Researcher: The target is the regulatory protein ArsR from Caldicellulosiruptor: MTRLNEILYALSDTTRLRILNILAHREQNVSSLVHLIQESQPKVSRHLAYLKNVGLIEARNHAQKRIYSIKEDVFEKYPFLKALIQDLAKVDIFANDLRLLSSLS

The starting binder is a nanobody: QLQLQESGPGLVKPSETLSLTCTVSGGFVNGLAALWSWIRQPPGKGLEWIGHIGFLDSTKYNPSLENRVTISVDTSKNQFSLKLSSVTAADTAVYYCARSHQIGRDPYYFDYRGQGTLVTVSS

The predicted pose of the binder on its target:
Amino acid sequence: MTRLNEILYALSDTTRLRILNILAHREQNVSSLVHLIQESQPKVSRHLAYLKNVGLIEARNHAQKRIYSIKEDVFEKYPFLKALIQDLAKVDIFANDLRLLSSLS
Amino acid sequence: QLQLQESGPGLVKPSETLSLTCTVSGGFVNGLAALWSWIRQPPGKGLEWIGHIGFLDSTKYNPSLENRVTISVDTSKNQFSLKLSSVTAADTAVYYCARSHQIGRDPYYFDYRGQGTLVTVSS
């Protein structure tokens, strides 16, 4: 399986697309993602592990929490991902996620 | 290692536009869900947040300055910039560029900051 195929397969799940879209706009810990996505924490954690293993997101520790963000250079390396995320705003489930995120600023 | 360096004129005349550039090295201005921020410290005063630019060129500005502020990104040069129009002596300050983050609903925090550059507004 080519590297591109691995990335496309990771993107084929609605929950993982929601996670990527949210993280592109604002970093999150697991509990805040669970709140935004309304899925169980074990399920969210498994999706985060998958996205991290494919190389789309990274994790770091901050203030005793594990923080997830889009991996550095992902949009430089894969410009189509930036275009994809821009287009997700046209689809209700993803637009709703961004609306909730904006109300928290 | 990520490094930020401010550049621009140190002296600006009243009513003109203050223009500063921040050069990012050891990382990508376009590569993170980070917030590329400008802050300033007037003499003898605390730090004042000016604004930031983030993903898809989304901007947020300090409401007290928003009518005069533009922050932009130049990905080809790996830089982001501040323009502050119609300056007065009150805009004299040390200006810093910084990378900041917001995690969930938490307050913004900074992880990297430039050394700062003094801009004096004077006739």

Where do they meet?

Modeller: Every structure here is predicted, and each outcome reflects a computed interface score, not a measurement. Numbering is sequential along each chain, with no antibody scheme. The binder's CDR3 loop lies against target Arg26 to Gln28 and the strand residues Arg60, His62 and Ile67. CDR2 meets a helical patch that includes target Ala24, Phe75, Lys82 and Ile85, while CDR1 sits by the target's acidic Glu72, Asp73 and Glu76.

Researcher: What does the binder change Tyr109Leu do?

Modeller: In CDR3, Tyr109 hydrogen-bonds to target Arg60 and rests against His62. Leucine is far inferior by the score, so the starting design stays. The variant has no reliable docked arrangement. Leucine lacks both the hydroxyl and the aromatic ring, and either loss could matter.

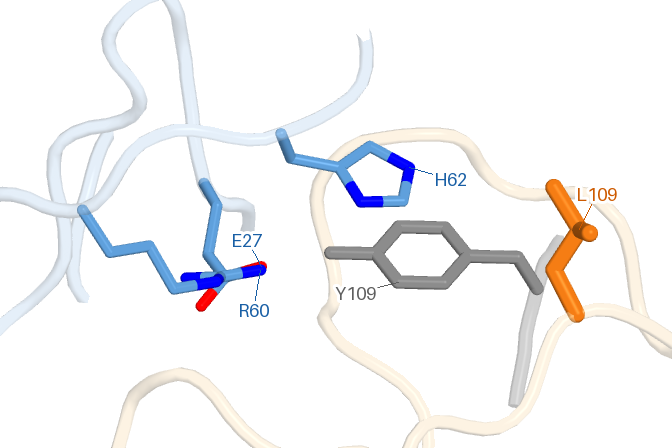
Tyr109Leu is overlaid on the earlier pose, with the old side chain gray, the new one orange and target Glu27, Arg60 and His62 blue. Dashes in these pictures mark polar contacts in a single prediction; the text counts only contacts that most of the models share.

Researcher: And Gly104Arg, in the same loop?

Modeller: Gly104 uses its backbone to hydrogen-bond with target Arg26 and the backbone of Glu27. Arginine is predicted to diminish binding greatly and is dropped. No dependable pose emerges. Such a close approach between backbones probably leaves little room for a long side chain.

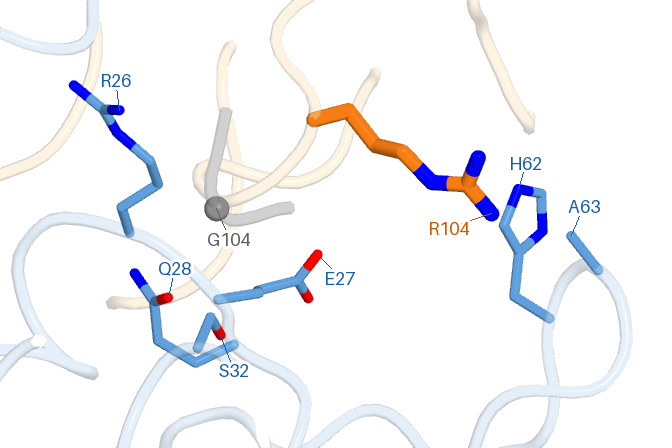
Gly104Arg is overlaid on the earlier pose near target Arg26, Glu27, Gln28 and His62.

Researcher: How about Arg105Gly?

Modeller: This CDR3 arginine leans on target Leu104. The modelled interface improves, and the variant becomes the best design so far. Gly105 only grazes target Arg26 and Leu104, so added contact hardly explains the gain. Removing a positive charge near Arg26, or letting the loop bend more easily, may help.

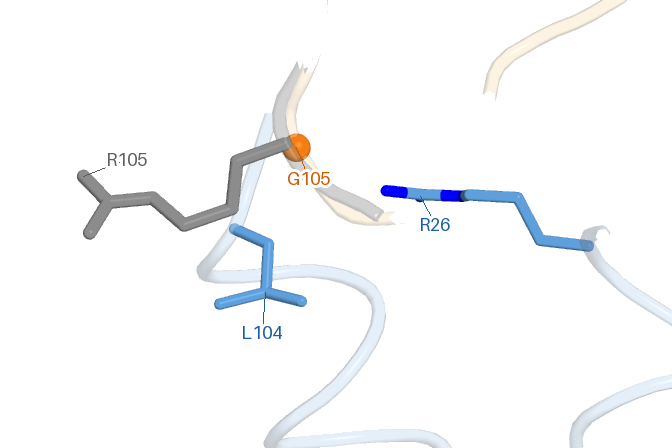
Arg105Gly is shown with target Arg26 and Leu104.

Researcher: With Gly105 in place, what does Phe28Tyr do?

Modeller: Phe28, in CDR1, lies against target Asp73 and Glu76. The change is predicted to be roughly neutral and is not kept. Tyrosine holds both contacts and also reaches target Glu72, suggesting that the shared ring does the work and the hydroxyl adds little.

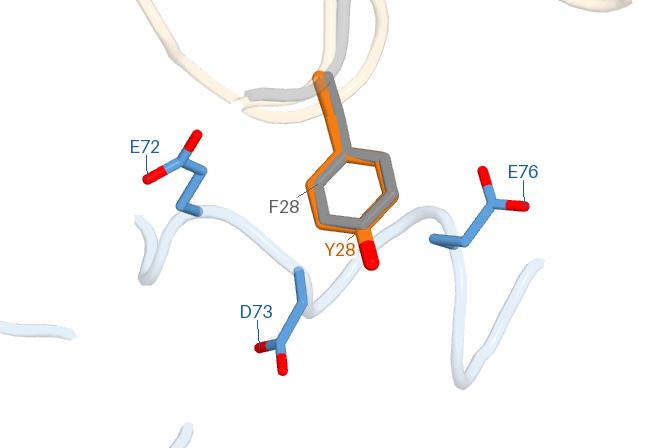
Phe28Tyr is shown with target Glu72, Asp73 and Glu76.

Researcher: What happens with Ile103Arg?

Modeller: Ile103 of CDR3 nestles among target Glu27, Gln28, His62 and Ile67. The modelled interface deteriorates sharply, so isoleucine stays. The variant cannot be placed with confidence. A long, charged side chain probably fits poorly where a compact hydrophobic one sits, even with Glu27 nearby.

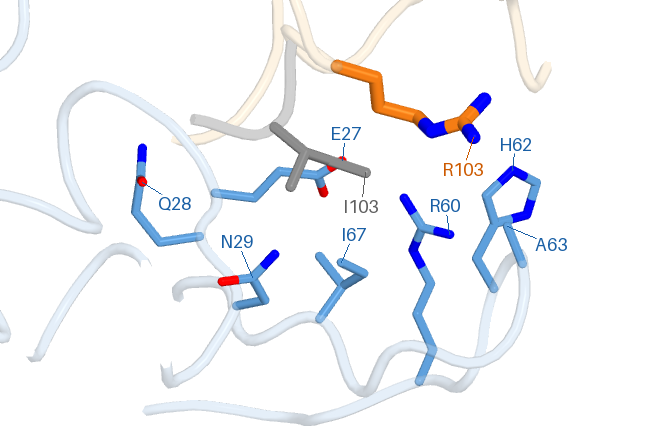
Ile103Arg is shown among target Glu27, Gln28, Arg60, His62 and Ile67.

Researcher: Back in CDR1, how does Phe28Pro fare?

Modeller: This removes the ring that meets target Asp73 and Glu76. It is predicted to be strongly deleterious and is set aside. With no trustworthy pose, the cause is uncertain, but proline may distort the loop as well as giving up aromatic surface.

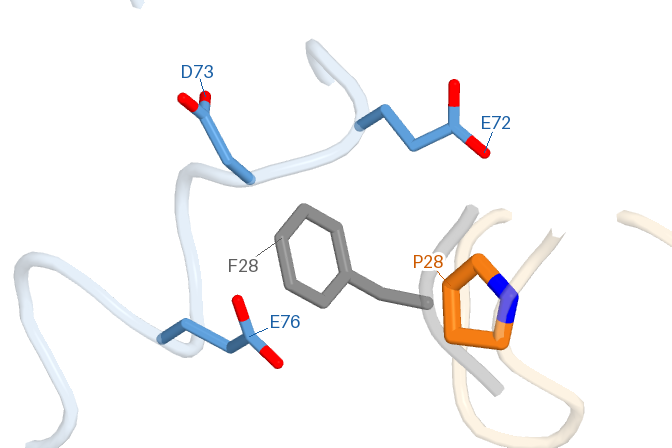
Phe28Pro appears beside target Glu72, Asp73 and Glu76.

Researcher: And Gly27Tyr, next door?

Modeller: The binder's Gly27 only brushes target Glu72. Tyrosine is inferior by the score to the best design so far, and glycine remains. The new ring does settle against Glu72, so the contacts do not explain the decline. Perhaps the loop needs glycine's backbone freedom here.

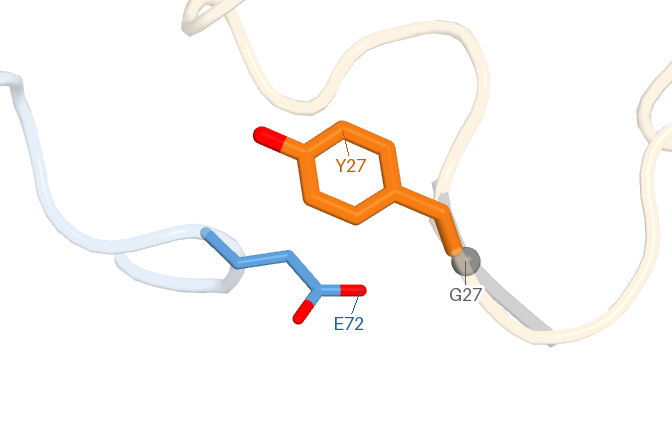
Gly27Tyr is shown with target Glu72.

Researcher: What about Ile103Val?

Modeller: Isoleucine again starts out touching target Glu27, Gln28, His62 and Ile67. Valine is predicted to diminish binding and is not adopted. One carbon smaller, it misses His62 but keeps the others. Target Arg26 also loses its packing with binder Gln102 and its hydrogen bond to the Gly104 backbone. A new salt bridge between binder Asp106 and target Lys65 apparently fails to compensate. Isoleucine's extra reach may help seat the whole loop.

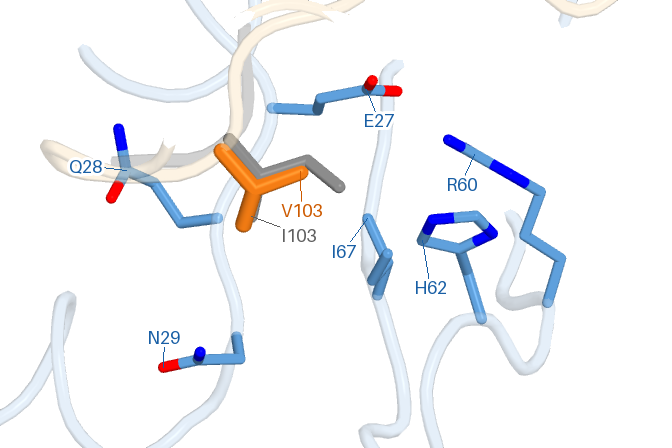
Ile103Val is shown among target Glu27, Gln28, His62 and Ile67.

Researcher: And Ile103His?

Modeller: This puts a ring where isoleucine spans target Glu27, Gln28, His62 and Ile67. By the score it is far inferior, so Ile103 is retained. No convincing pose results. Taken with arginine and valine, the flat, polar histidine suggests that this spot selects for both hydrophobicity and size.

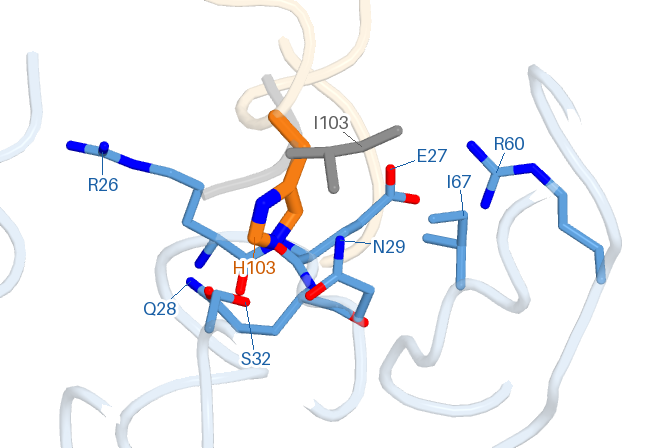
Ile103His is overlaid on the earlier pose near target Glu27, Gln28, Arg60 and Ile67.

Researcher: In CDR2, what does Phe55Tyr do?

Modeller: Phe55 sits against target Ala24, His25, Phe75, Lys82 and Ile85. With tyrosine the modelled interface deteriorates, and the change is discarded. Only the Ala24 and Phe75 contacts persist, and binder Phe28 loses touch with target Glu76. The hydroxyl probably lacks room or a partner in this largely nonpolar patch, shifting the ring.

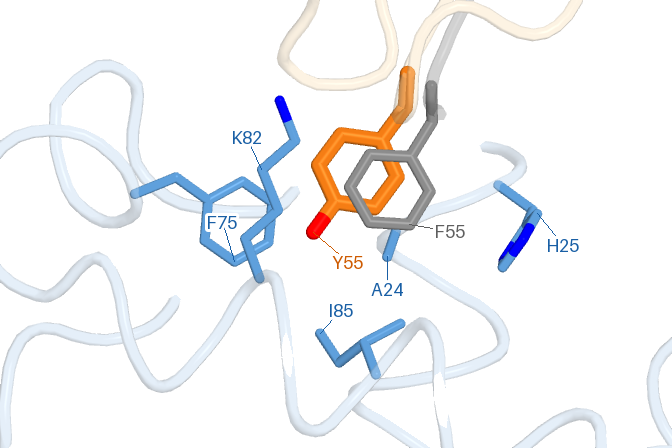
Phe55Tyr is shown with target Ala24, His25, Phe75, Lys82 and Ile85.

Researcher: How does the Asp106Glu trial go?

Modeller: Asp106, in CDR3, makes only glancing contact with target Lys65. Glutamate is predicted to be deleterious, so aspartate stays. The contact is still marginal and offers no explanation. Since the charge is unchanged, the extra length or flexibility may suit the loop less well.

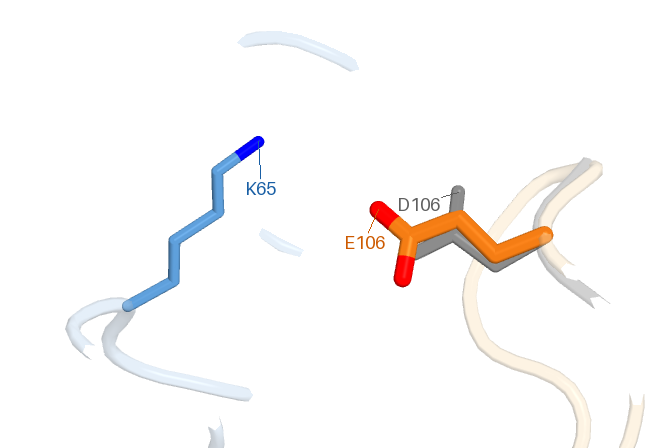
Asp106Glu appears beside target Lys65.

Researcher: What of Ser100Ala?

Modeller: Ser100, near the start of CDR3, has no consistent contact with the target. Alanine is superior by the score and joins Gly105 in the best design so far. It makes no consistent contact either, so the effect is presumably indirect, perhaps through better packing within the nanobody that supports the loop.

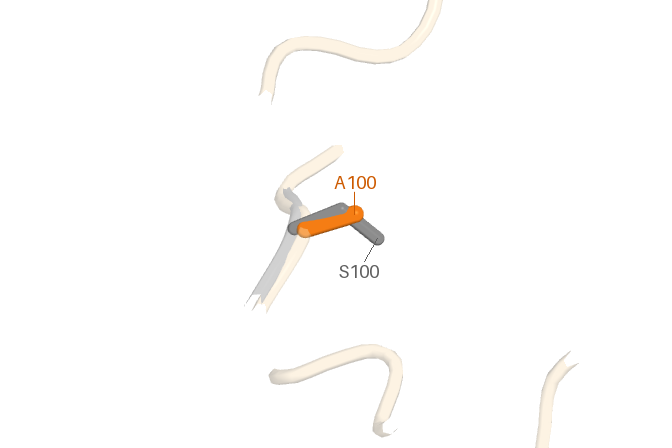
Ser100Ala is shown with no target residue close enough to draw.

Researcher: On that background, what does Phe28Arg do?

Modeller: Phe28 still rests on target Asp73 and Glu76. Arginine is predicted to diminish binding, and phenylalanine is kept. The new side chain merely skims target Glu72 and Glu76. Binder Asn30 loses its hydrogen bonds to target Glu76 and Lys82, and binder Ala33 comes away from target Arg26. Alongside tyrosine and proline, this suggests that an aromatic ring positions CDR1 in a way that complementary charge cannot replace.

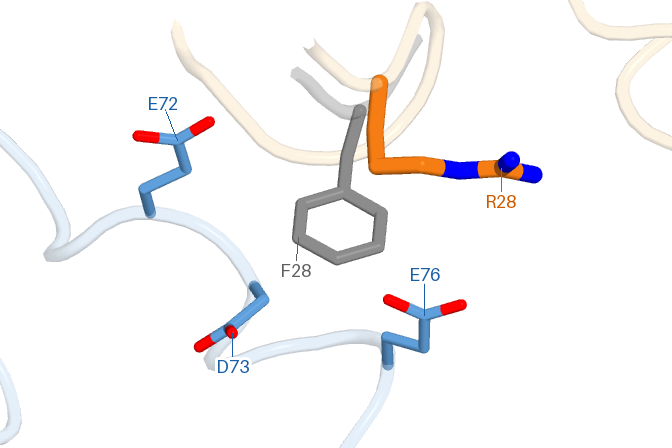
Phe28Arg is shown near target Glu72, Asp73 and Glu76.

Researcher: And Gln102Pro?

Modeller: Gln102 of CDR3 lies along target Arg26. The modelled interface deteriorates severely, so glutamine remains. The variant has no reliable placement. Proline's constrained backbone may disturb the stretch that presents binder His101, Ile103 and Gly104 to target Glu27.

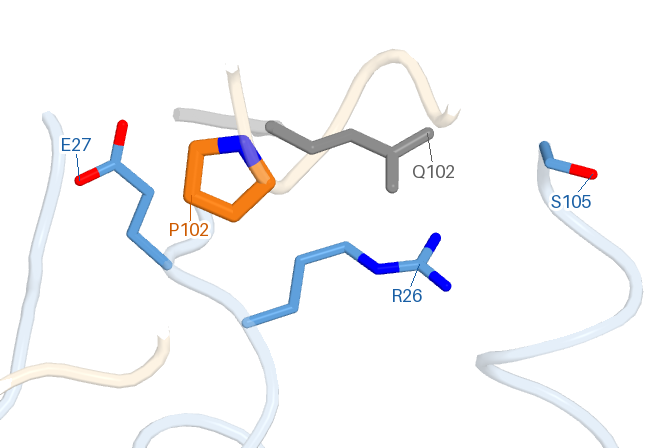
Gln102Pro is shown with target Arg26, Glu27 and Ser105.

Researcher: What happens with Gly26Ala?

Modeller: Gly26, in CDR1, just brushes target Glu72. The score is essentially unchanged, and the best design so far stands. Alanine makes the same faint contact, so a methyl group seems tolerated at this edge without contributing.

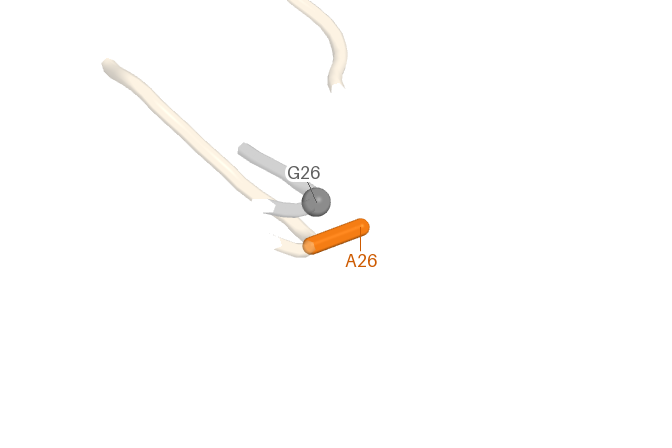
Gly26Ala is shown with no target residue near enough to draw.

Researcher: How does Leu32Gly fare?

Modeller: Leu32, in CDR1, lies against target Glu72 in the starting design, but by now only grazes target Ser69 and Ile70. Glycine is predicted to boost binding greatly and is carried forward. It has only faint contact with target Ala24 and Phe75, too little to explain the gain. Removing a bulky, poorly engaged side chain may let the surrounding loops settle closer.

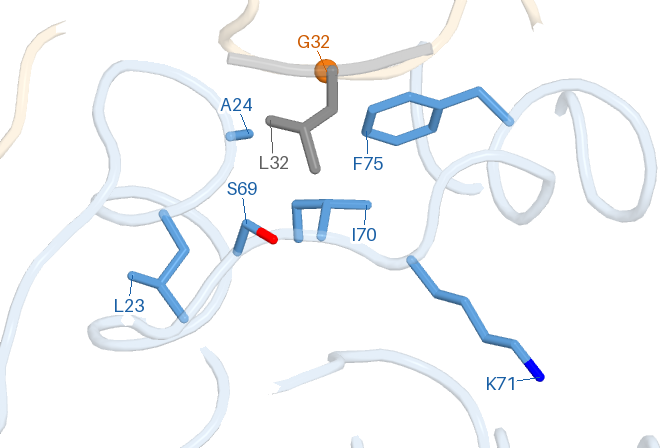
Leu32Gly is shown near target Ala24, Ser69, Ile70 and Phe75.

Researcher: Which design is best overall?

Modeller: The one combining Arg105Gly, Ser100Ala and Leu32Gly: QLQLQESGPGLVKPSETLSLTCTVSGGFVNGGAALWSWIRQPPGKGLEWIGHIGFLDSTKYNPSLENRVTISVDTSKNQFSLKLSSVTAADTAVYYCARAHQIGGDPYYFDYRGQGTLVTVSS

It is far superior to the start by the score, with a confidently predicted interface. Among its added contacts, binder Arg99 forms a salt bridge with target Glu72, and binder Ala33 rests on target His25 and Arg26. Binder Asn30 and Gln102 gain hydrogen bonds to target Glu76 and Ser105, respectively. These all involve unchanged residues, which suggests that the changes work indirectly.

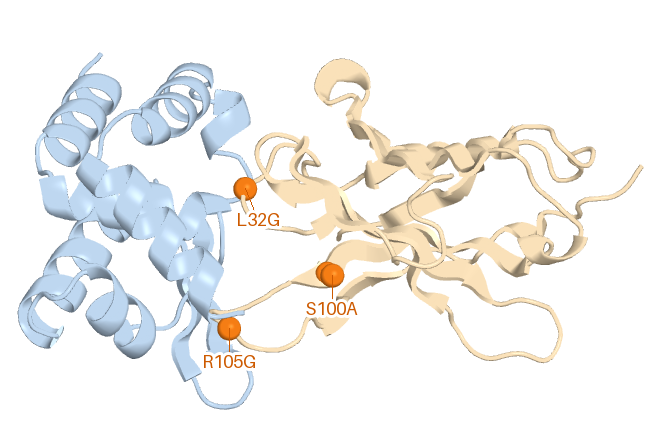
The final complex has the target in pale blue and the binder in pale orange, with side chains that differ from the start as orange spheres.

Researcher: So what does this target want from a binder?

Modeller: In CDR3, the predictions favor hydrophobic Ile103 reaching target His62 and Ile67, Gly104 bonding through its backbone to target Arg26 and Glu27, and Tyr109 offering a hydroxyl and ring to target Arg60 and His62. They favor the plain ring of Phe55 in the helical patch, and phenylalanine or tyrosine at binder position 28 against the acidic one. Binder Asn30, Arg99 and His101 supply polar contacts, though no trial varies them.

Around these anchors, the predictions prefer small binder residues: glycine at 27, 32 and 105, and alanine at 100. They disfavor proline at 28 or 102, arginine at 28, 103 or 104, and even the conservative changes Ile103Val, Phe55Tyr and Asp106Glu. Overall, they favor keeping the closely fitted side chains and trimming selected loosely engaged neighbors.